Engineer: The target is a cytosolic fatty-acid binding protein domain from Pristionchus: MADQFVGKWNNTTSENFDAYLKEVGVGMVTRTVASKLKPTLTFEINGEEWTMTSISTFKTHVTKFKLGEELEMTTIDGRHVTSKFELEGAKLVQTEKGKSGGKDSRIERSVSGSTLTIISECNGVKSTRVYEKA

The starting binder is an antibody Fv: VH: EVQLVQSGAEVKKPGSSVKVSCKASGGIFRYWLISWVRQAPGQGLEWMGGILIVLDITNYAQKFQGRVTITADESTSTAYMELSSLRSEDTAVYYCARISALYTPRDPQQPSWGQGTLVTVSS VL: NFMLTQPHSVSESPGKTVTISCTRSSGNIAKVDVYWYQQRPGSAPTTVIYRDDKRPSGVPDRFSGSIDSSSNSASLTISGLKTEDEADYYCQSNEKGSIDEVFGGGTKLTVL

Here is the predicted structure of the unmutated complex.
């Protein structure tokens, strides 16, 4: 179940990500940079600790978490949030609670064969990003 | 805390060029979108072009394509706009602005304008 | 390419509320960021609203910005008008996914 995420994933498609980022409050320059990147995503699991690493030509962003535990973090796009990661069946679900009037968001990650699909949603605005196993 | 300080006023002859500088402080310069906007006497604001420094993307308004060159020097945190083949209708105040930037925790993300540089083109 | 259309002038009495419109000719205004600038004679523009509805530090909360998707427009609203609010006001936005900027023609606000 959790082992399906382990490994390296290359971004192939991105749908509606600019609109999702605008809805969560990300400015035009950051959205423009994000739209031009095709990051690599890596998951590692050591005991209860997950390490999710996003690598692009611009930036490496590392998130370390344990399922069910709240985590104060800065998102790759720069928002300060409290995140909680849980497994809902085979999906890795991240709930983000925005700080200081920031917006809440839900990110679902699921694996089917060699495909990782990430659905991000804020206030009804959804983005779908697809990765393929490296 | 973001500040943009421009070079001083210039008087130019038709057919010559002008290069206006825009010295930046108060943030991470390479993350900035620097815009160049001019205003002729009694007229509104007119976008000339801009540079998104981190991606080395430079775009120009169609009207100025071929006459304007926008560059940035990260070592001095300074942006430049050069306008060539000057005509009398190029007489204007030229502004640089940081309208938006790649997010960082300590960048206020509020737009900031330079003080303006008067360029007068006369015979 | 698109245009941003503003009224040429608006006027209102001190203490009252004024709204300045900014209508986008094509493309969806809700999918881009809208900025509002104030300019007094002889001075550089200053920003009163950025990214649709946010106020820079030091801008009074009587300034507010909004987006109306149905009319494809943005609005700058100034309540409790003061004589110092008398200025030219410009809206600005970008092509979607682009650094290319477009400014509205400007609106002269007179406070009587």
């Amino acid at each position: 179940m959790a082992d399906q995420f382990v490994g390296k994933w290359n971004n192939t498609t991105s749908e509606n990500f600019d609109a999702y980022l605008k809805e969560v409050g990300v400015g035009m320059v950051t959205r423009t940079v994000a739209s031009k990147l095709k990051p690599t995503l890596t998951f590692e699991i050591n005991g209860e600790e997950w390490t999710m690493t996003s690598i692009s030509t611009f930036k490496t962003h590392v998130t370390k978490f344990k399922l069910g535990e709240e985590l104060e973090m800065t998102t790759i796009d720069g928002r300060h949030v409290t995140s909680k990661f849980e497994l809902e069946g085979a999906k890795l679900v991240q709930t983000e609670k925005g700080k200081s009037g920031g917006k809440d968001s839900r990110i679902e990650r699921s694996v089917s064969g060699s495909t990782l699909t990430i659905i991000s949603e804020c206030n009804g605005v959804k983005s779908t990003r697809v990765y393929e196993k490296a | 805390e973001v500040q943009l300080v421009q070079s001083g006023a210039e008087v130019k002859k038709p057919g010559s060029s002008v290069k206006v500088s825009c010295k930046a402080s108060g943030g991470i310069f390479r993350y900035w979108l620097i815009s160049w906007v001019r205003q002729a006497p009694g007229q509104g604001l007119e976008w000339m072009g801009g540079i998104l420094i981190v991606l080395d993307i430079t775009n120009y308004a169609q009207k100025f394509q071929g006459r304007v060159t926008i560059t940035a020097d990260e070592s001095t945190s300074t942006a430049y706009m050069e306008l060539s083949s000057l005509r009398s209708e190029d007489t204007a105040v030229y502004y640089c602005a940081r309208i938006s930037a790649l997010y960082t925790p300590r960048d206020p993300q509020q737009p900031s304008w330079g003080q303006g540089t008067l360029v007068t083109v006369s015979s | 390419n698109f245009m941003l259309t503003q009224p040429h002038s608006v006027s209102e009495s001190p203490g009252k509320t004024v709204t300045i419109s900014c209508t986008r000719s094509s493309g969806n205004i809700a999918k881009v960021d809208v900025y509002w600038y104030q300019q007094r004679p002889g001075s550089a523009p200053t920003t009163v609203i950025y990214r649709d509805d946010k106020r820079p530090s030091g801008v009074p909360d009587r300034f507010s910005g909004s987006i109306d998707s149905s009319s494809n427009s943005a609005s700058l609203t100034i309540s409790g008008l003061k004589t110092e609010d008398e200025a030219d006001y410009y809206c600005q936005s970008n092509e979607k996914g682009s650094i290319d900027e477009v400014f509205g023609g400007g609106t002269k606000l007179t406070v009587l």

Where do they meet?

Analyst: All structures and binding outcomes here are predictions, unsupported by experiment. Numbering runs sequentially along each chain rather than following an antibody scheme, and binder residues are marked VH or VL.

The site is a largely helical stretch from target D18 to K36, plus the loop carrying target F58. VH lays mostly hydrophobic side chains against target V29, V33, K36 and F58. VL is more polar: VL D33 forms salt bridges with target K22 and R31, and VL D52 also pairs with K22.

Engineer: What does VH S100Y + A101S do in CDR-H3?

Analyst: It is predicted to be severely damaging. In the parent, VH S100 rests against target V29, while VH A101 grazes V29 and T30. The variant has no reliable pose. Tyrosine may be too bulky here, but the two changes cannot be separated.

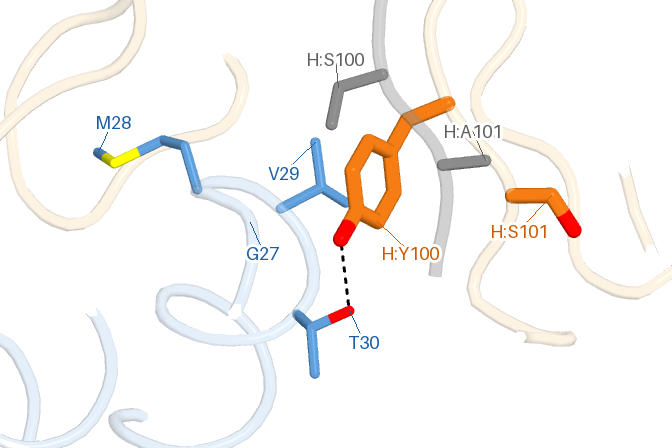
VH S100Y + A101S, with old side chains gray, new ones orange, and target G27, M28, V29 and T30 blue. Dashes in these pictures mark polar contacts in a single prediction; some don't hold up in repeat predictions, and the text doesn't count them.

Engineer: And VH L52F, in CDR-H2?

Analyst: That is computed to be unfavorable. The ring packs against target V29 and V33, which leucine only brushes, but VH Y31 loses target F58 and VH I57 loses target K36. The added bulk seems to displace its neighbors.

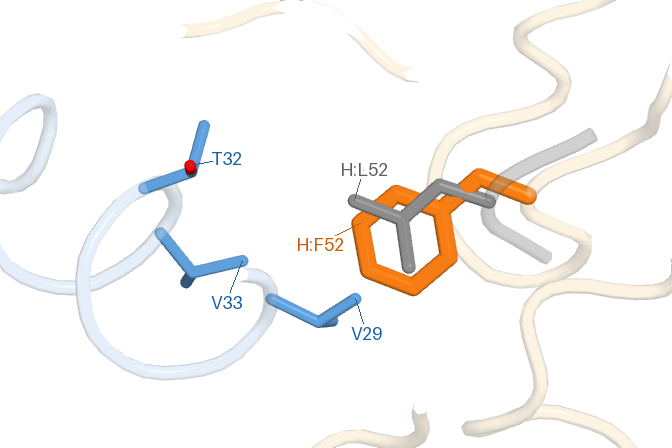
VH L52F with target V29, T32 and V33.

Engineer: What about VL G97N, in CDR-L3?

Analyst: It is predicted to be beneficial and becomes the parent. Glycine makes no lasting contact, whereas asparagine hydrogen-bonds to target D18 and lies against D18 and S35. VH L33 and S100 also pick up target M28. This polar foothold plausibly outweighs a lost hydrogen bond from VH Y103 to the target G78 backbone.

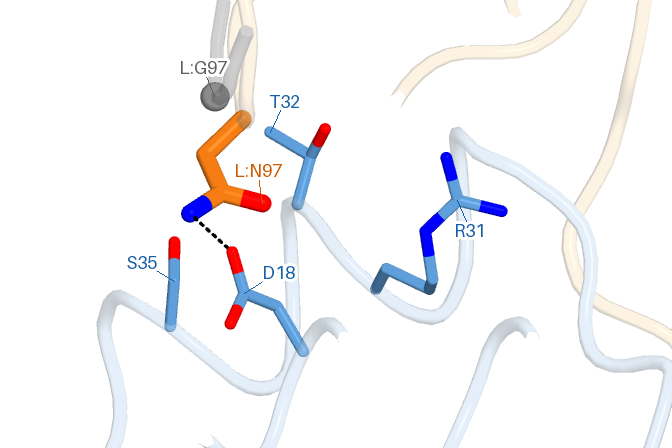
VL G97N with target D18, R31, T32 and S35.

Engineer: How does VH L52W + VH L55F + VL N97E fare?

Analyst: It is predicted to destabilize the complex greatly. Tryptophan reaches target V29, T32 and V33, and phenylalanine keeps leucine's contact with V33, but neighboring contacts with target F58 and K36 disappear. Glutamate gives up target D18 and S35, perhaps repelled by the aspartate. Crowding and charge could both contribute.

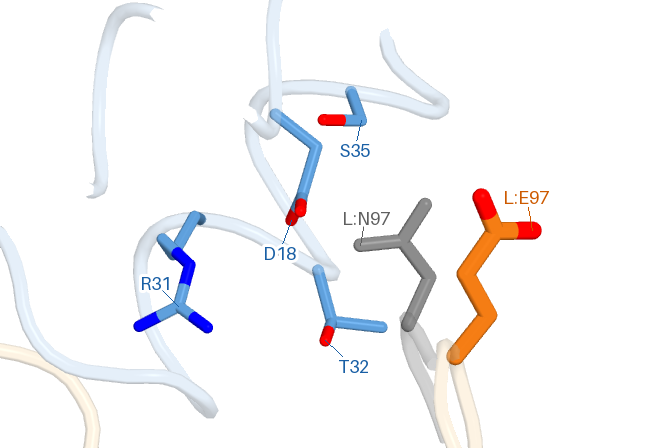
VL N97E with target D18, R31, T32 and S35.

Engineer: And VH I99E + A101L, in CDR-H3?

Analyst: This pair is predicted to be advantageous and is carried forward. Glutamate reaches target V29, where isoleucine has no steady contact. Leucine turns alanine's light touch into packing across target V29, T30, V33 and F58, and its backbone hydrogen-bonds to T30. Either change could account for the gain.

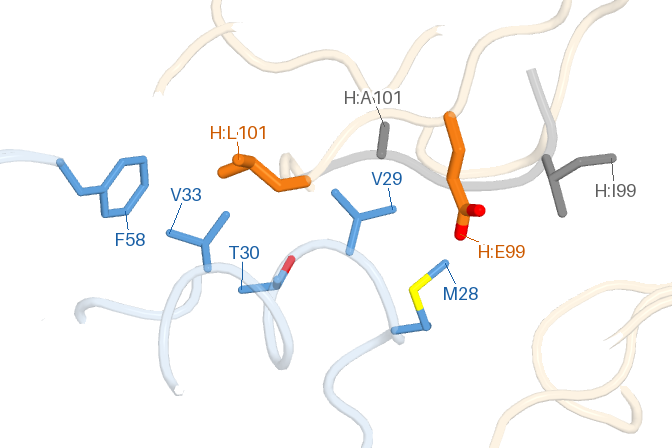
VH I99E + A101L with target M28, V29, T30, V33 and F58.

Engineer: What happens with VH E99L + VH S100A + VL N94Y?

Analyst: It is computed to be highly unfavorable. VH position 99 lets go of target V29, although the new alanine settles against it. Tyrosine contacts target M28 as asparagine does, but nearby VL K96 and N97 lose their packing against target D18. Both CDR3 loops appear disturbed, so no single change takes the blame.

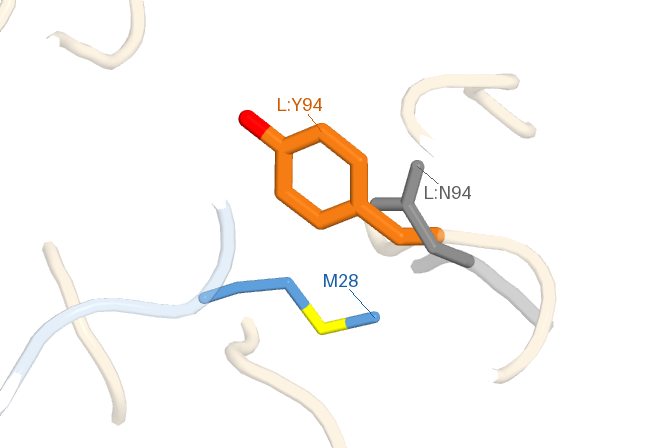
VL N94Y with target M28.

Engineer: What about VL S98F, in CDR-L3?

Analyst: It is predicted to be strongly deleterious. Serine skims target M28 and T32, and phenylalanine merely skims M28. Despite new contacts for VH Y31 and Y103, VH L55 and I57 lose target K36 and VH E99 loses target V29. The ring may shift the whole Fv while burying little itself.

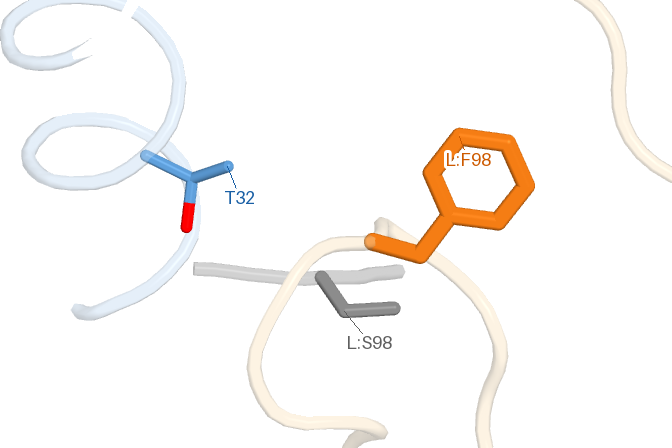
VL S98F with target T32.

Engineer: And VL E95D + K96I, in the same loop?

Analyst: That is predicted to be damaging. Neither acid at VL position 95 holds the target. Isoleucine drops lysine's contact with target D18, and VL N97 stops packing against D18 and S35. A positive side chain probably suits this acidic spot better than a hydrocarbon.

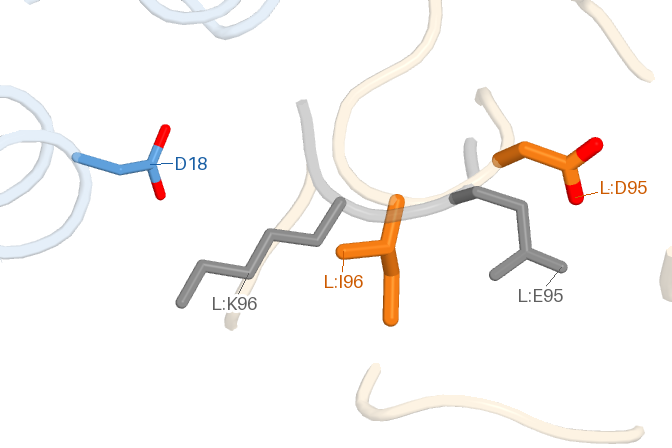
VL E95D + K96I with target D18.

Engineer: How about VH E99Q + VL A30S + VL V32F?

Analyst: It is predicted to destabilize the complex substantially. Yet glutamine still meets target V29, and in CDR-L1 serine still grazes target K22 while phenylalanine keeps the backbone hydrogen bond to it. CDR-L3 loses packing against target D18 and S35, but the contacts do not reveal which change is responsible.

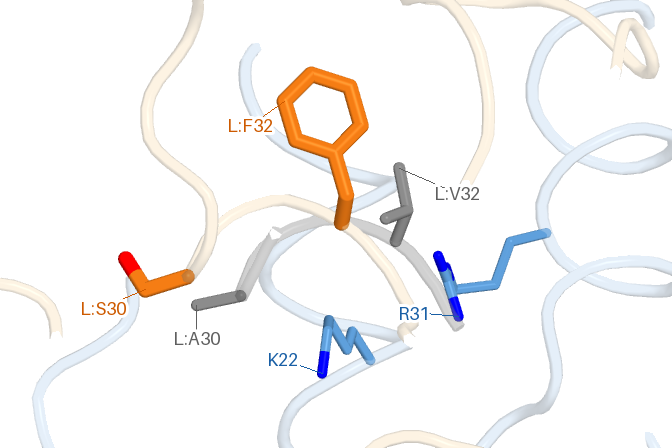
VL A30S + V32F with target K22 and R31.

Engineer: What does VH Y103D do in CDR-H3?

Analyst: It is predicted to be neutral, and the parent stays. Tyrosine lies against target V26 and G78 and hydrogen-bonds to the G27 backbone, while aspartate makes no persistent contact. Those peripheral interactions apparently add little.

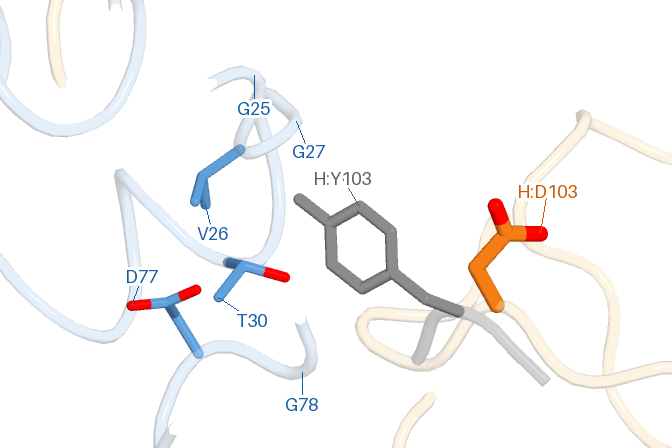
VH Y103D with target G25, V26, G27, T30, D77 and G78.

Engineer: And VH L52W + VL D33F + VL Y35L?

Analyst: That is predicted to be severely deleterious, and no dependable pose emerges. In the parent, VH L52 contacts target V33 and VL Y35 brushes target M28. VL D33, in CDR-L1, bridges target K22 and R31 and hydrogen-bonds to the M28 backbone. A phenyl ring can do neither, a likely cause, though tryptophan may also crowd the helix.

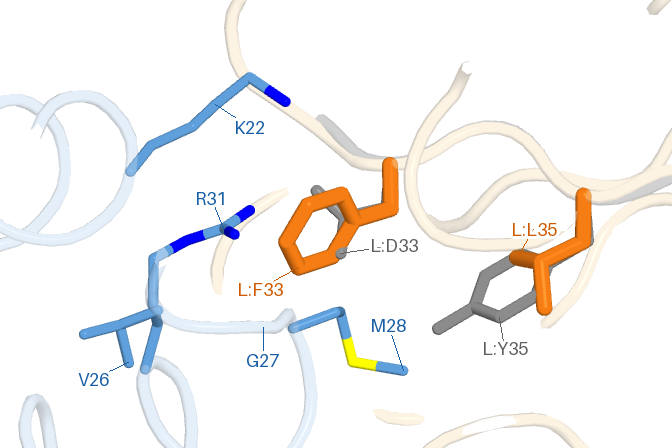
VL D33F + Y35L, laid onto the parent's pose, with target K22, V26, G27, M28 and R31.

Engineer: What about VL K31R + D33K + R51K?

Analyst: It is computed to be very unfavorable, again without a credible pose. Lysine at VL position 33 would face the like charges of target K22 and R31. The other changes may matter too: VL K31 only grazes the target, but VL R51, in CDR-L2, hydrogen-bonds to the target G25 backbone and rests on G27.

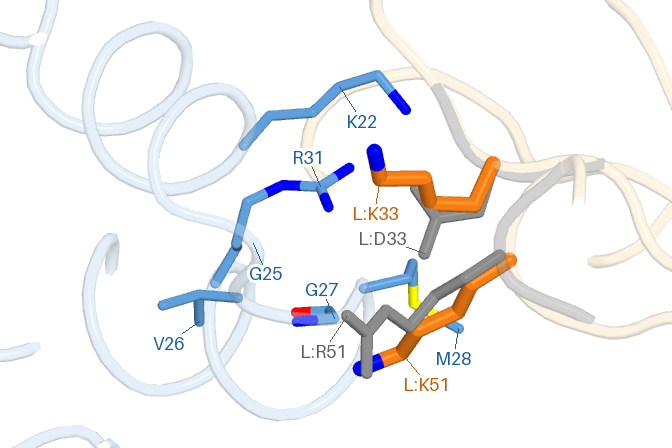
VL D33K + R51K, laid onto the parent's pose, with target K22, G25, V26, G27, M28 and R31.

Engineer: How does VH L101A + VH Q109N + VL K31S do?

Analyst: It is predicted to stabilize the complex and becomes the parent. The restored alanine keeps target V29 and the backbone hydrogen bond to T30, shedding leucine's wider packing. Asparagine loses glutamine's faint contact with target G27 and T30, and VH Y31 gains a hydrogen bond to the target F58 backbone. Serine, like lysine, only grazes target D18, K22 and R31. Removing a positive charge there may ease repulsion, but the contacts do not clearly explain the gain.

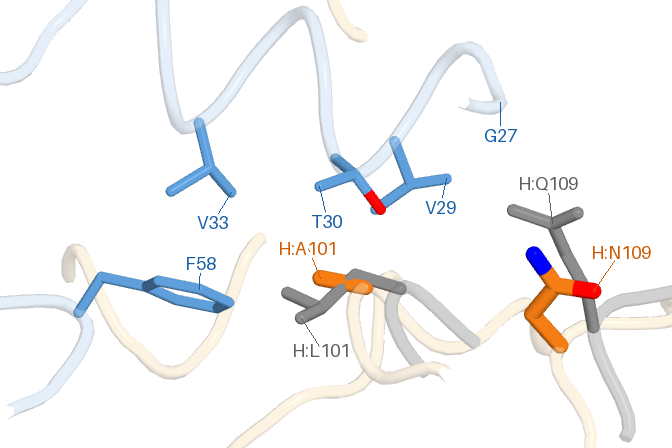
VH L101A + Q109N with target G27, V29, T30, V33 and F58.

Engineer: And VH E99L on its own?

Analyst: It is predicted to be highly damaging. Leucine loses glutamate's contact with target V29. Although VH L102 gains packing, VH L52 loses target V33, VH L55 loses target K36, and VH Y31 loses its hydrogen bond. Glutamate has no salt bridge to the target, so it may instead help position the VH loops.

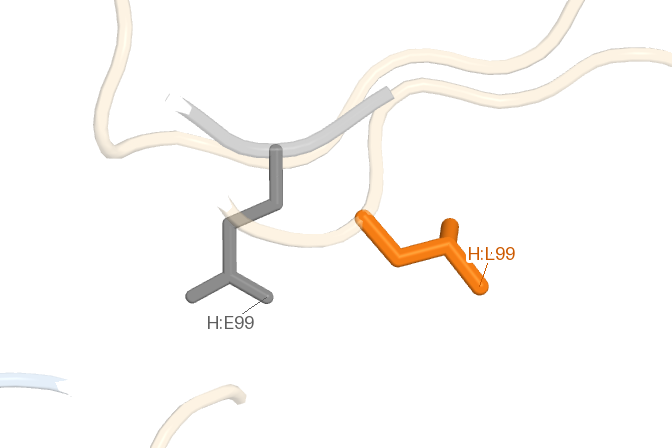
VH E99L, with the parent laid onto the variant's pose and no target residue close enough to draw.

Engineer: What about VH A101L + VH Y103H + VL D33W?

Analyst: It is predicted to be strongly deleterious, leaving no trustworthy pose. In the parent, VH A101 holds target V29 and T30, and VH Y103 just brushes target G78. Both positions accept substitutions in other variants, so suspicion falls on tryptophan, which cannot replace aspartate's salt bridges to target K22 and R31.

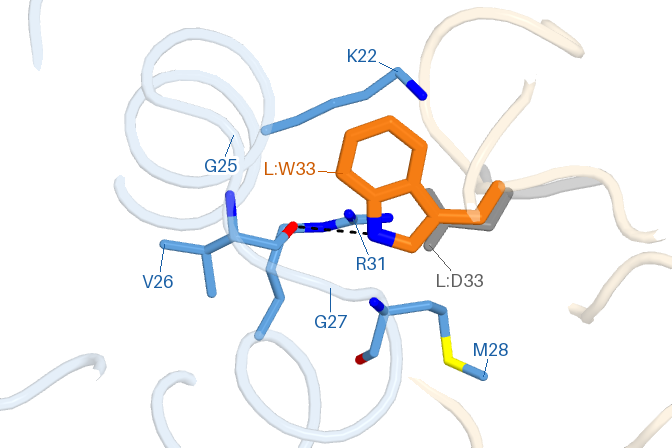
VL D33W with target K22, G25, V26, G27, M28 and R31.

Engineer: Which design is best overall?

Analyst: The one carrying VH I99E + Q109N and VL K31S + G97N, with VH position 101 back at alanine. Its interface is confidently modelled and computed to be far more favorable than the starting one: VH: EVQLVQSGAEVKKPGSSVKVSCKASGGIFRYWLISWVRQAPGQGLEWMGGILIVLDITNYAQKFQGRVTITADESTSTAYMELSSLRSEDTAVYYCARESALYTPRDPNQPSWGQGTLVTVSS VL: NFMLTQPHSVSESPGKTVTISCTRSSGNIASVDVYWYQQRPGSAPTTVIYRDDKRPSGVPDRFSGSIDSSSNSASLTISGLKTEDEADYYCQSNEKNSIDEVFGGGTKLTVL

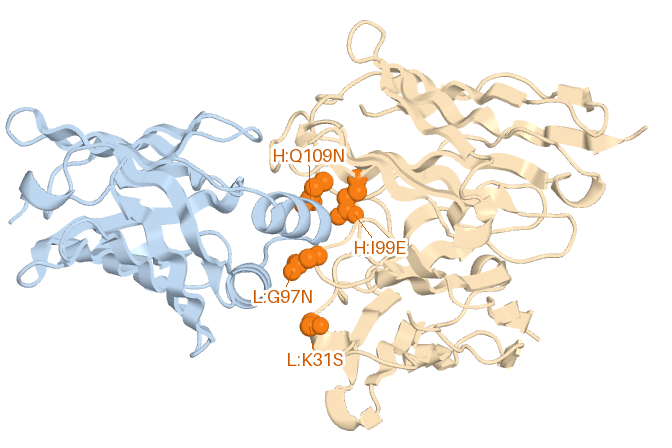
The final complex, with the target pale blue, the binder pale orange, and side chains that differ from the start as orange spheres.

Engineer: So what does this target want from a binder?

Analyst: On VL, the predictions favor complementary charge and polarity: acids at VL 33 and 52 facing target K22 and R31, lysine at VL 96 beside target D18, and asparagine at VL 97 against D18 and S35. On VH, they favor aliphatic side chains at 33, 52, 54, 55 and 57 over target V29, V33, K36 and F58, with VH Y31 against F58. Near target V29, glutamate is clearly preferred to leucine at VH 99, and alanine suffices at VH 101. The tyrosine at VH 103 appears dispensable.

They disfavor aromatic bulk at VH 52 and VL 98. Replacing VL D33, enlarging VH S100 or putting an acid at VL 97 also looks costly, though that evidence comes only from combined changes.